# A nanobody against a colicin-like immunity protein

The target is the self-protective colicin-like immunity protein from Geobacteraceae.

Target sequence: MELFEKLRAVALQQNLDNEFPSWLLAEVMTIADEPDLYEEKVHLIELLIDQIDNFDPYAGTGCFDTSVGAETIQSTIRRVLN

Starting nanobody, numbered sequentially along its chain: EVQLVESGGGLVQPGGSLRLSCAASRFISTKALQYWVRQAPGKGLEWVSEIIGSLGLIKYPDSVKGRFTISRDNAKNTLYLQMNSLRPEDTAVYYCAAHDFLLGYYDGGPGPDYRGQGTLVTVSS

Backbone model:
């Protein structure tokens, strides 16, 4: 429960503040709205939260950039759904 | 499958108004992302509005903010774009689209999109 509320909050904040794409937000919210369906995938939800928290709309533009792009987050979402 | 049909385009003078409609063949979830994009002649697609009904989320780029208003009518399965204070640079084919990830047709990119064939808006004196 609390973990899925954190997922919701970080995705909304990044959509508002950091250009997190609304199409990804819609996907994240379908997971966050169903904690009972995904409660056995806690480690993936924790990973997803960390990735969204580190989202960078310009990922891959610097030599030492360790930020996370949309493709990585989308890949983690797919792992949750499997 | 969802089919989207746009209507309401036409020729309008600068400063005029048009309301575009996008009829869906079945109900689209309020959790889906619905949006409008446009394509001016010889240009790429430009995003002009989006809505996620369940979140109360509505966004516009600066180029149309304050002039365009997106809305949805759940009873009619219809998405609208009210366009006011139209300018010649708004001339484009307008497409409505939906991203409904819950249908499970994800193949990479921004997810499965349903997009209509478009309606032409021409803003000319």
């Amino acid at each position: 429960m609390e973990l899925f509320e954190k997922l919701r909050a970080v995705a909304l904040q990044q959509n508002l503040d950091n250009e997190f794409p609304s199409w990804l937000l819609a996907e994240v919210m379908t997971i966050a709205d169903e904690p009972d369906l995904y409660e056995e995938k806690v480690h993936l939800i924790e990973l997803l939260i960390d990735q969204i928290d580190n989202f960078d709309p310009y990922a891959g533009t610097g030599c030492f950039d360790t930020s996370v792009g949309a493709e990585t987050i989308q890949s983690t979402i797919r792992r949750v759904l499997n | 499958e969802v089919q989207l049909v746009e209507s309401g385009g036409g020729l309008v003078q600068p400063g005029g108004s048009l309301r575009l409609s996008c009829a869906a063949s079945r109900f689209i979830s309020t959790k889906a992302l619905q949006y409008w994009v446009r394509q001016a002649p010889g240009k790429g697609l430009e995003w002009v509005s989006e809505i996620i009904g369940s979140l109360g989320l509505i966004k516009y780029p600066d180029s149309v903010k304050g002039r365009f208003t997106i809305s949805r009518d759940n009873a009619k399965n219809t998405l609208y774009l009210q366009m006011n204070s139209l300018r010649p640079e708004d001339t484009a084919v307008y497409y409505c689209a939906a991203h409904d990830f819950l249908l499970g047709y994800y193949d990479g990119g921004p997810g499965p999109d349903y997009r209509g064939q478009g309606t032409l808006v021409t803003v000319s004196s």

All structures and binding effects here are computed, not measured, and may be mistaken.

## The surface around target S22, W23 and E27

The first mutant changes the binder's L to Y at position 33, L to W at position 55 and F to E at position 101. It is a much poorer predicted binder than the starting design, which remains the incumbent. Originally, L33 rests against target S22 and W23, L55 against target L25 and M29, and F101 against target E27, T30 and L81. The mutant cannot be placed reliably; crowding or repulsion from target E27 may contribute.

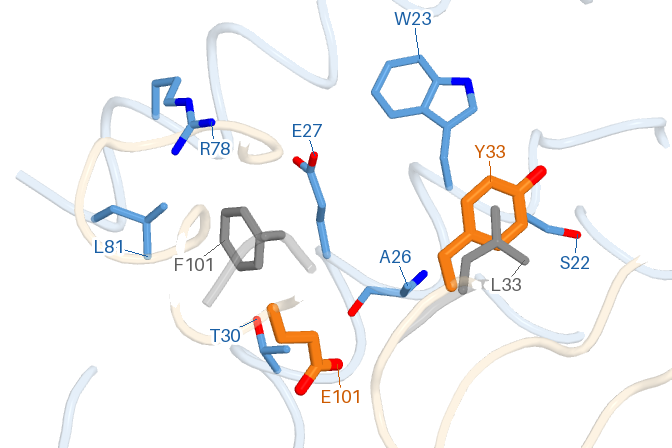
F101E and L33Y overlaid on the earlier pose near target W23 and E27, with old side chains gray, new ones orange and target residues blue. The close-ups each come from a single predicted structure, whose polar contacts are dashed; the text counts only contacts that most of the models share.

Changing E to Q at position 50, L to I at position 57 and F to P at position 101 is predicted to weaken binding. The incumbent's E50 hydrogen-bonds to target S22, while L57 only grazes the target. That bond or F101's packing may suffer, but the new pose is uncertain.

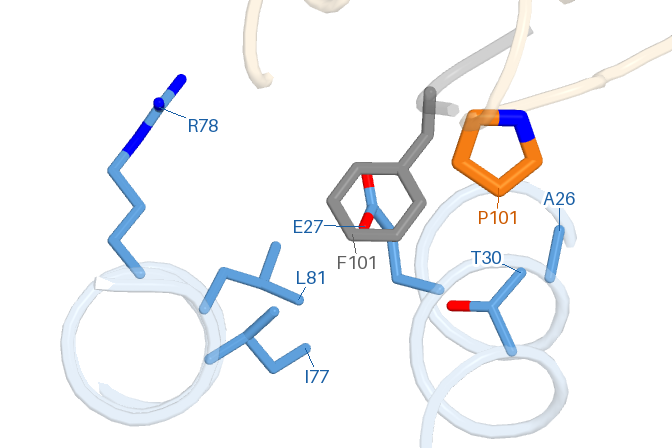
F101P beside target E27, T30 and L81.

Alone, E to I at position 50 is predicted to impair binding severely. No dependable pose emerges. Isoleucine's side chain cannot hydrogen-bond to target S22, suggesting that this polar contact matters.

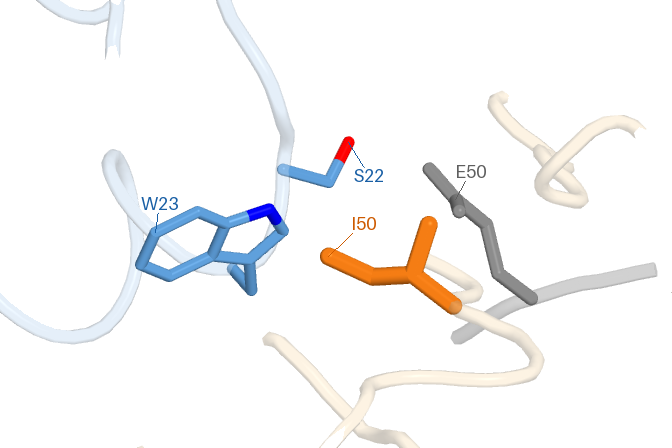
E50I beside target S22 and W23.

Combining E to Q at position 50, F to W at position 101 and P to M at position 110 gives a much poorer predicted binder. The incumbent's P110 lies against target W23, so three contact residues change together, and the unsettled model cannot separate their effects.

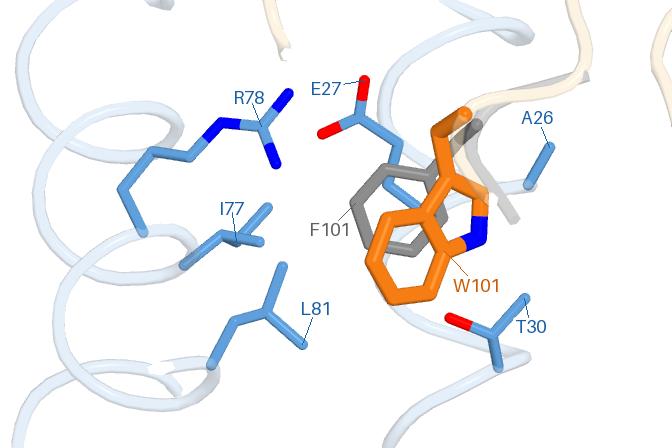
F101W overlaid on the earlier pose near target E27, T30 and L81.

The mutant with L to T at position 57, Y to D at position 106 and P to A at position 110 is a poorer predicted binder. Its placement is unclear. Alanine may cover target W23 less well, and aspartate puts negative charge where Y106 skims target E27 and Q74.

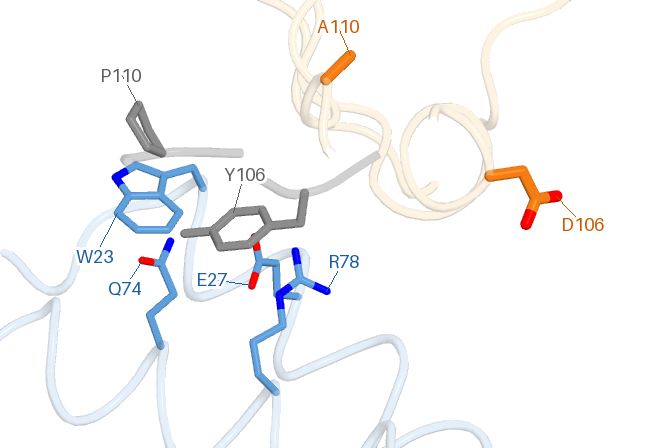
P110A and Y106D overlaid on the earlier pose near target W23, E27 and Q74.

## Polar contacts at target Q74 and N15

Editing G to R at position 109 leaves predicted binding about the same, and the incumbent stays. A backbone hydrogen bond to target Q74 gives way to a glancing contact with target R78, so that bond appears dispensable.

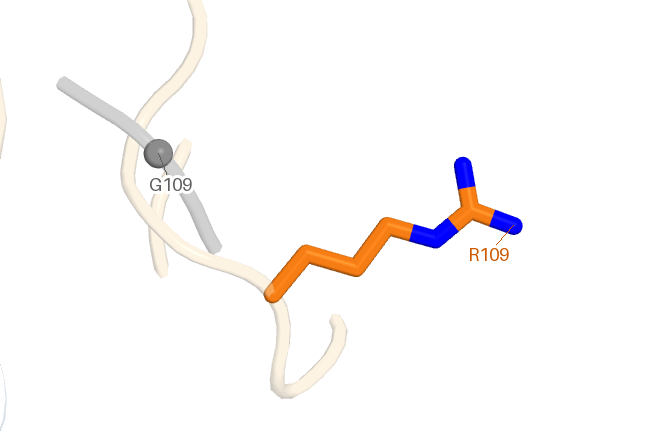
G109R, with the old binder overlaid on the new pose and no target residue close enough to draw.

Together, K to Y at position 59, H to F at position 99 and G to L at position 108 are predicted to weaken binding greatly. In the incumbent, K59 hydrogen-bonds to target N15, H99 meets target W23 and bonds to target E27, and G108 brushes target Q74. The mutant has no trustworthy pose, and lost hydrogen bonds are one plausible cause.

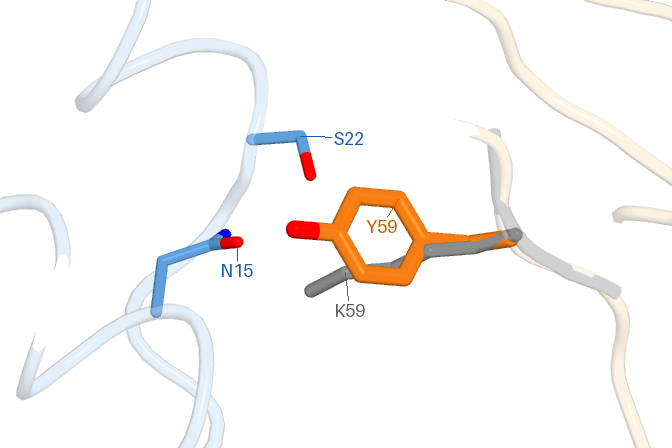
K59Y overlaid on the earlier pose near target N15 and S22.

## The helical face from target D33 to L81

Changing K to S at position 31 is predicted to strengthen binding greatly, and this mutant becomes the incumbent. Lysine's salt bridge to target D33 disappears, serine settles against target M29 and T30, and the pose shifts. Binder S54 now hydrogen-bonds to target D33, I52 reaches target L25 and L55 reaches target R8, although K59 loses its bond to the backbone of target N15. The smaller residue seems to permit a closer fit worth more than the salt bridge.

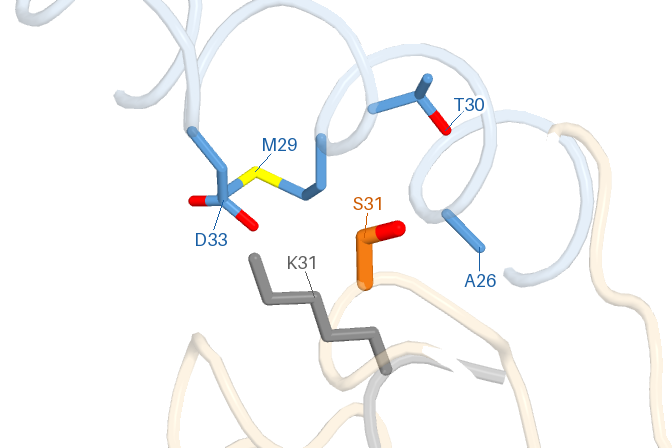
K31S beside target M29, T30 and D33.

A much poorer predicted binder results from S to R at position 31, E to L at position 50 and I to L at position 52. The edits restore bulk near target M29, remove the hydrogen-bond partner of target S22 and reshape the side chain facing target L25 and A26. The resulting contacts are unresolved.

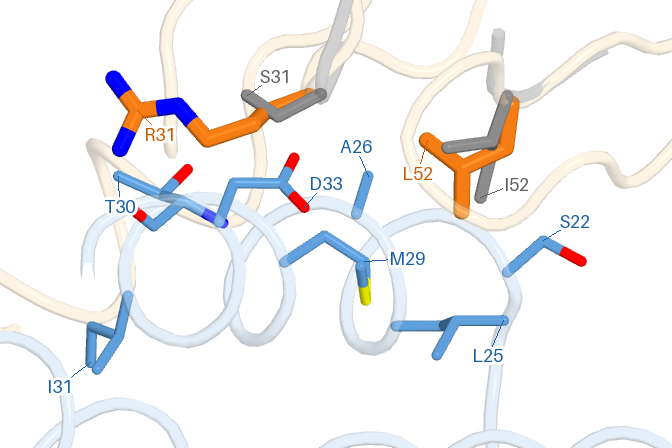
I52L and S31R overlaid on the earlier pose near target L25, A26 and M29.

The single edit Y to N at position 105 is predicted to impair binding. Tyrosine leans on target L81, whereas the smaller, polar asparagine finds no lasting partner. Binder H99 and F101 also lose packing against target E27 and R78, respectively, which P110's renewed contact with target W23 apparently cannot offset.

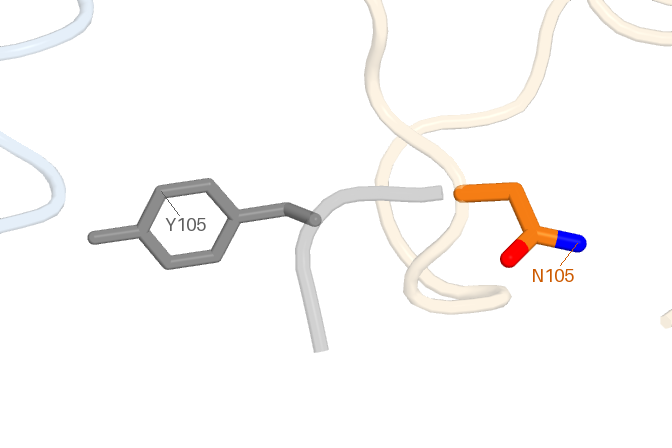
Y105N, with the old binder overlaid on the new pose and no target residue close enough to draw.

With L to N at position 33, L to F at position 55 and F to K at position 101, binding is predicted to weaken sharply. No clear pose forms. Polar replacements may poorly suit the hydrophobic contacts that L33 and F101 make with target W23 and L81.

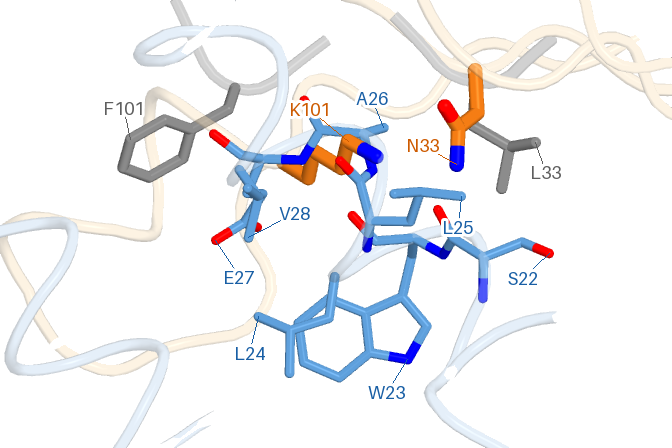
F101K and L33N overlaid on the earlier pose near target S22, W23 and E27.

## Contacts around target E27, M29 and R8

Changing H to Y at position 99 yields a poorer predicted binder. Both rings contact target W23 and hydrogen-bond to target E27. The cost may lie elsewhere, as binder Y105 loses its packing against target L81.

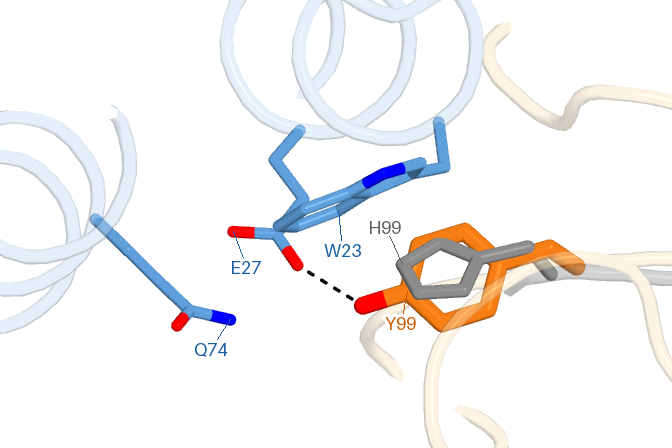
H99Y beside target W23, E27 and Q74.

The edits S to K at position 31, L to I at position 55 and Y to I at position 105 are predicted to weaken binding. Lysine forms a salt bridge with target E34, but packing against target R8 and L81 is lost, along with S54's bond to target D33. The charge pair seems insufficient compensation.

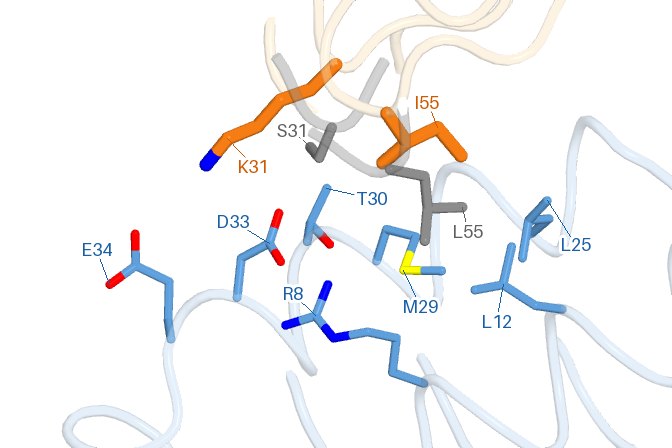
L55I and S31K near target R8, M29 and E34.

By itself, L to V at position 55 is predicted to impair binding. Valine keeps target M29 but trades target R8 and L25 for L12, perhaps because of its shorter reach in this setting.

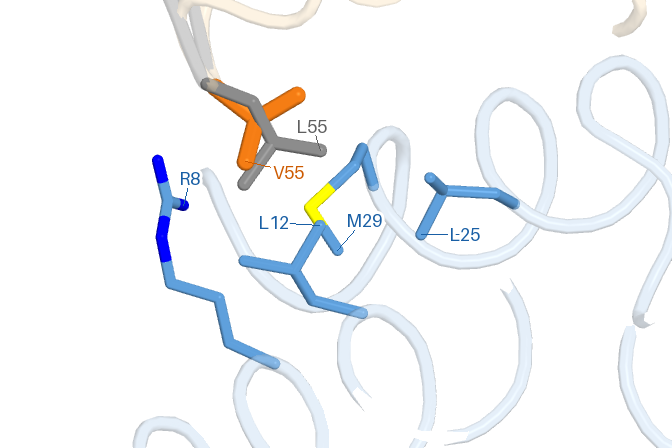
L55V among target R8, L12, L25 and M29.

The mutant carrying S to M at position 31, S to E at position 54 and Y to A at position 105 is a far poorer predicted binder. Methionine retains target M29 but not T30, alanine loses target L81, and binder L55 leaves target R8. Glutamate cannot replace serine as a hydrogen-bond donor to target D33 and may repel it.

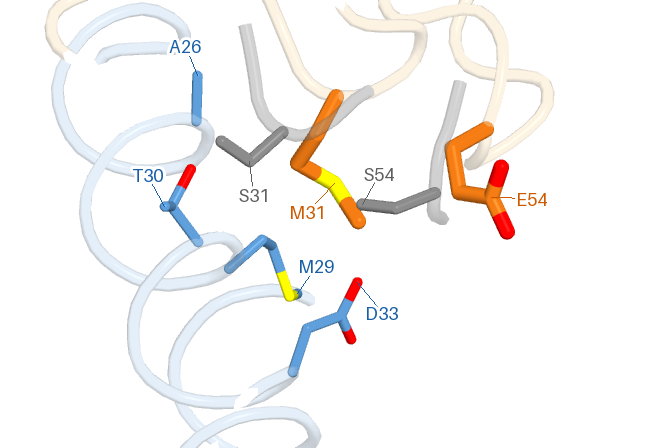
S31M and S54E near target M29, T30 and D33.

Combining L to V at position 55, H to Y at position 99 and F to L at position 101 is predicted to improve binding, and all three edits enter the incumbent. V55 contacts target R8, L12 and M29, Y99 preserves histidine's contacts, and L101 keeps target E27, T30 and L81 while releasing I77 and R78. New hydrogen bonds join binder S31 to target T30 and, through backbone, binder S54 to target R8. Two of these edits are unfavorable alone, so either L101 outweighs them or the three fit cooperatively.

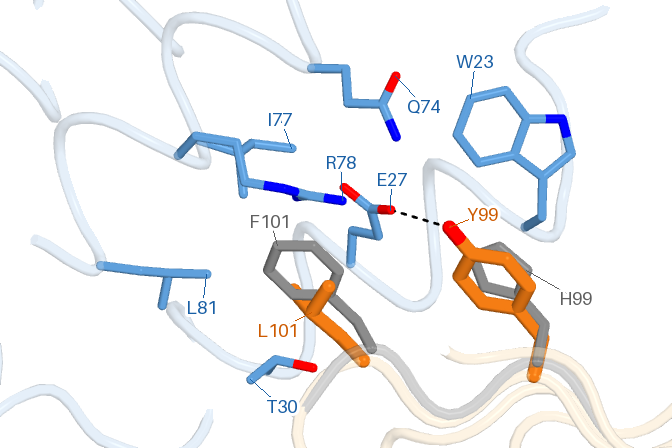
F101L and H99Y near target W23, E27 and L81.

## The loop margins and the central helix

Changing G to L at position 53, G to A at position 104 and Y to I at position 105 produces a better predicted binder, which becomes the incumbent. Y105 by now only grazes target R78, and none of the new residues touches the target steadily. The contacts do not explain this gain.

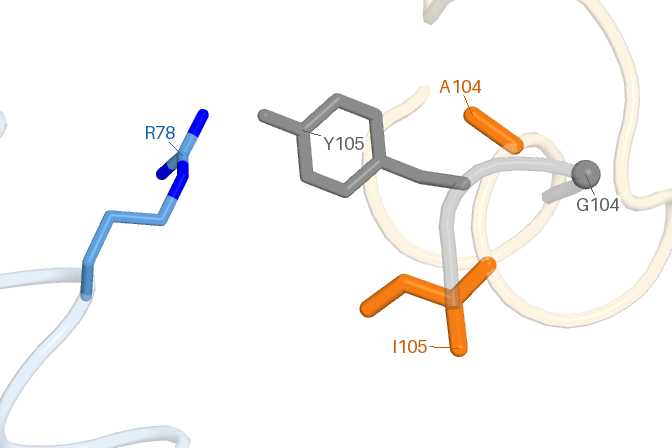
Y105I and G104A near target R78.

Together, L to H at position 33, I to T at position 52 and Y to A at position 99 are predicted to impair binding greatly. The original residues cover target S22, W23, L25, A26 and E27. The new pose is uncertain, but smaller or more polar side chains probably erode this packing, and alanine cannot keep tyrosine's hydrogen bond.

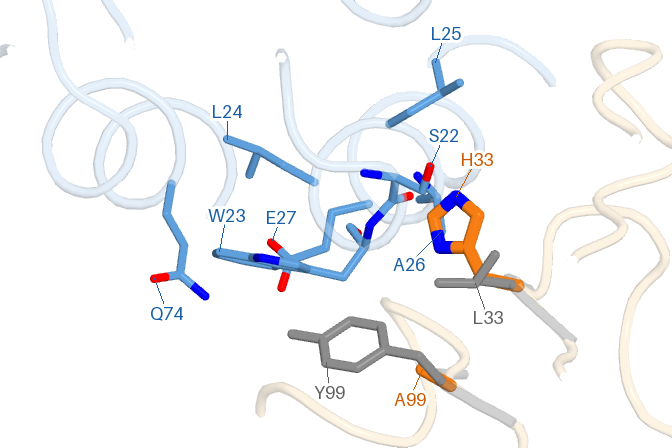
L33H and Y99A overlaid on the earlier pose near target S22, W23 and E27.

Editing S to R at position 31 makes a much poorer predicted binder. Arginine forms salt bridges with target D33 and E34, yet S54 loses its bond to target D33 and V55 leaves target R8 and L12. As with lysine and methionine, a long side chain here appears to disrupt the neighboring loop's fit.

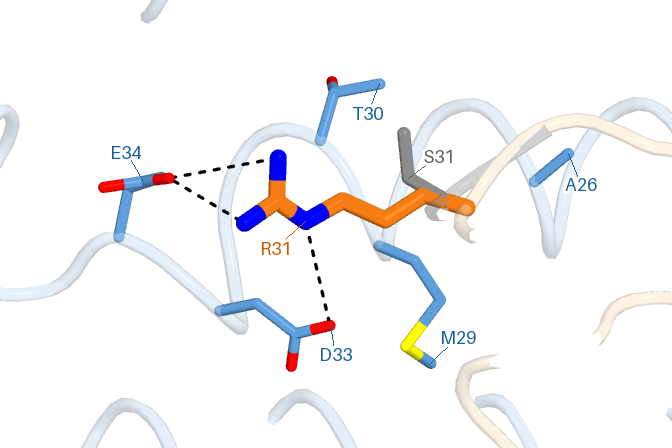
S31R beside target M29, D33 and E34.

## What the target wants from a binder

The best design overall carries S31, L53, V55, Y99, L101, A104 and I105. It is a far better predicted binder than the start, with a confidently modelled interface.

Final sequence: EVQLVESGGGLVQPGGSLRLSCAASRFISTSALQYWVRQAPGKGLEWVSEIILSVGLIKYPDSVKGRFTISRDNAKNTLYLQMNSLRPEDTAVYYCAAYDLLLAIYDGGPGPDYRGQGTLVTVSS

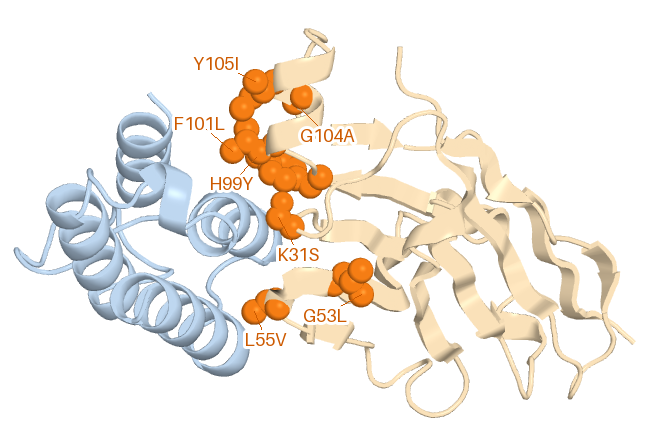
The final complex, with the target pale blue, the binder pale orange and side chains that differ from the start as orange spheres.

The predictions favor close packing along the target's helices. Binder L33 and I52 supply hydrophobic surface for target W23, L25 and A26, while V55 covers target R8, L12 and M29. Binder L101 meets target E27, R78 and L81, and L102 meets target T30. Position 99 suits a ring that can both lie against target W23 and hydrogen-bond to target E27. V55 and Y99 are favored only as a set with L101.

The favored polar contacts link binder E50 to target S22, S54 to target D33 and R8, and K59 to target N15. A small serine at binder position 31 appears to let the second loop seat fully. The predictions argue against long side chains there, even ones that form salt bridges, and against a hydrophobic residue at position 50. Less certainly, because those edits never occur alone, they disfavor polar residues at position 33 and charged ones at position 101.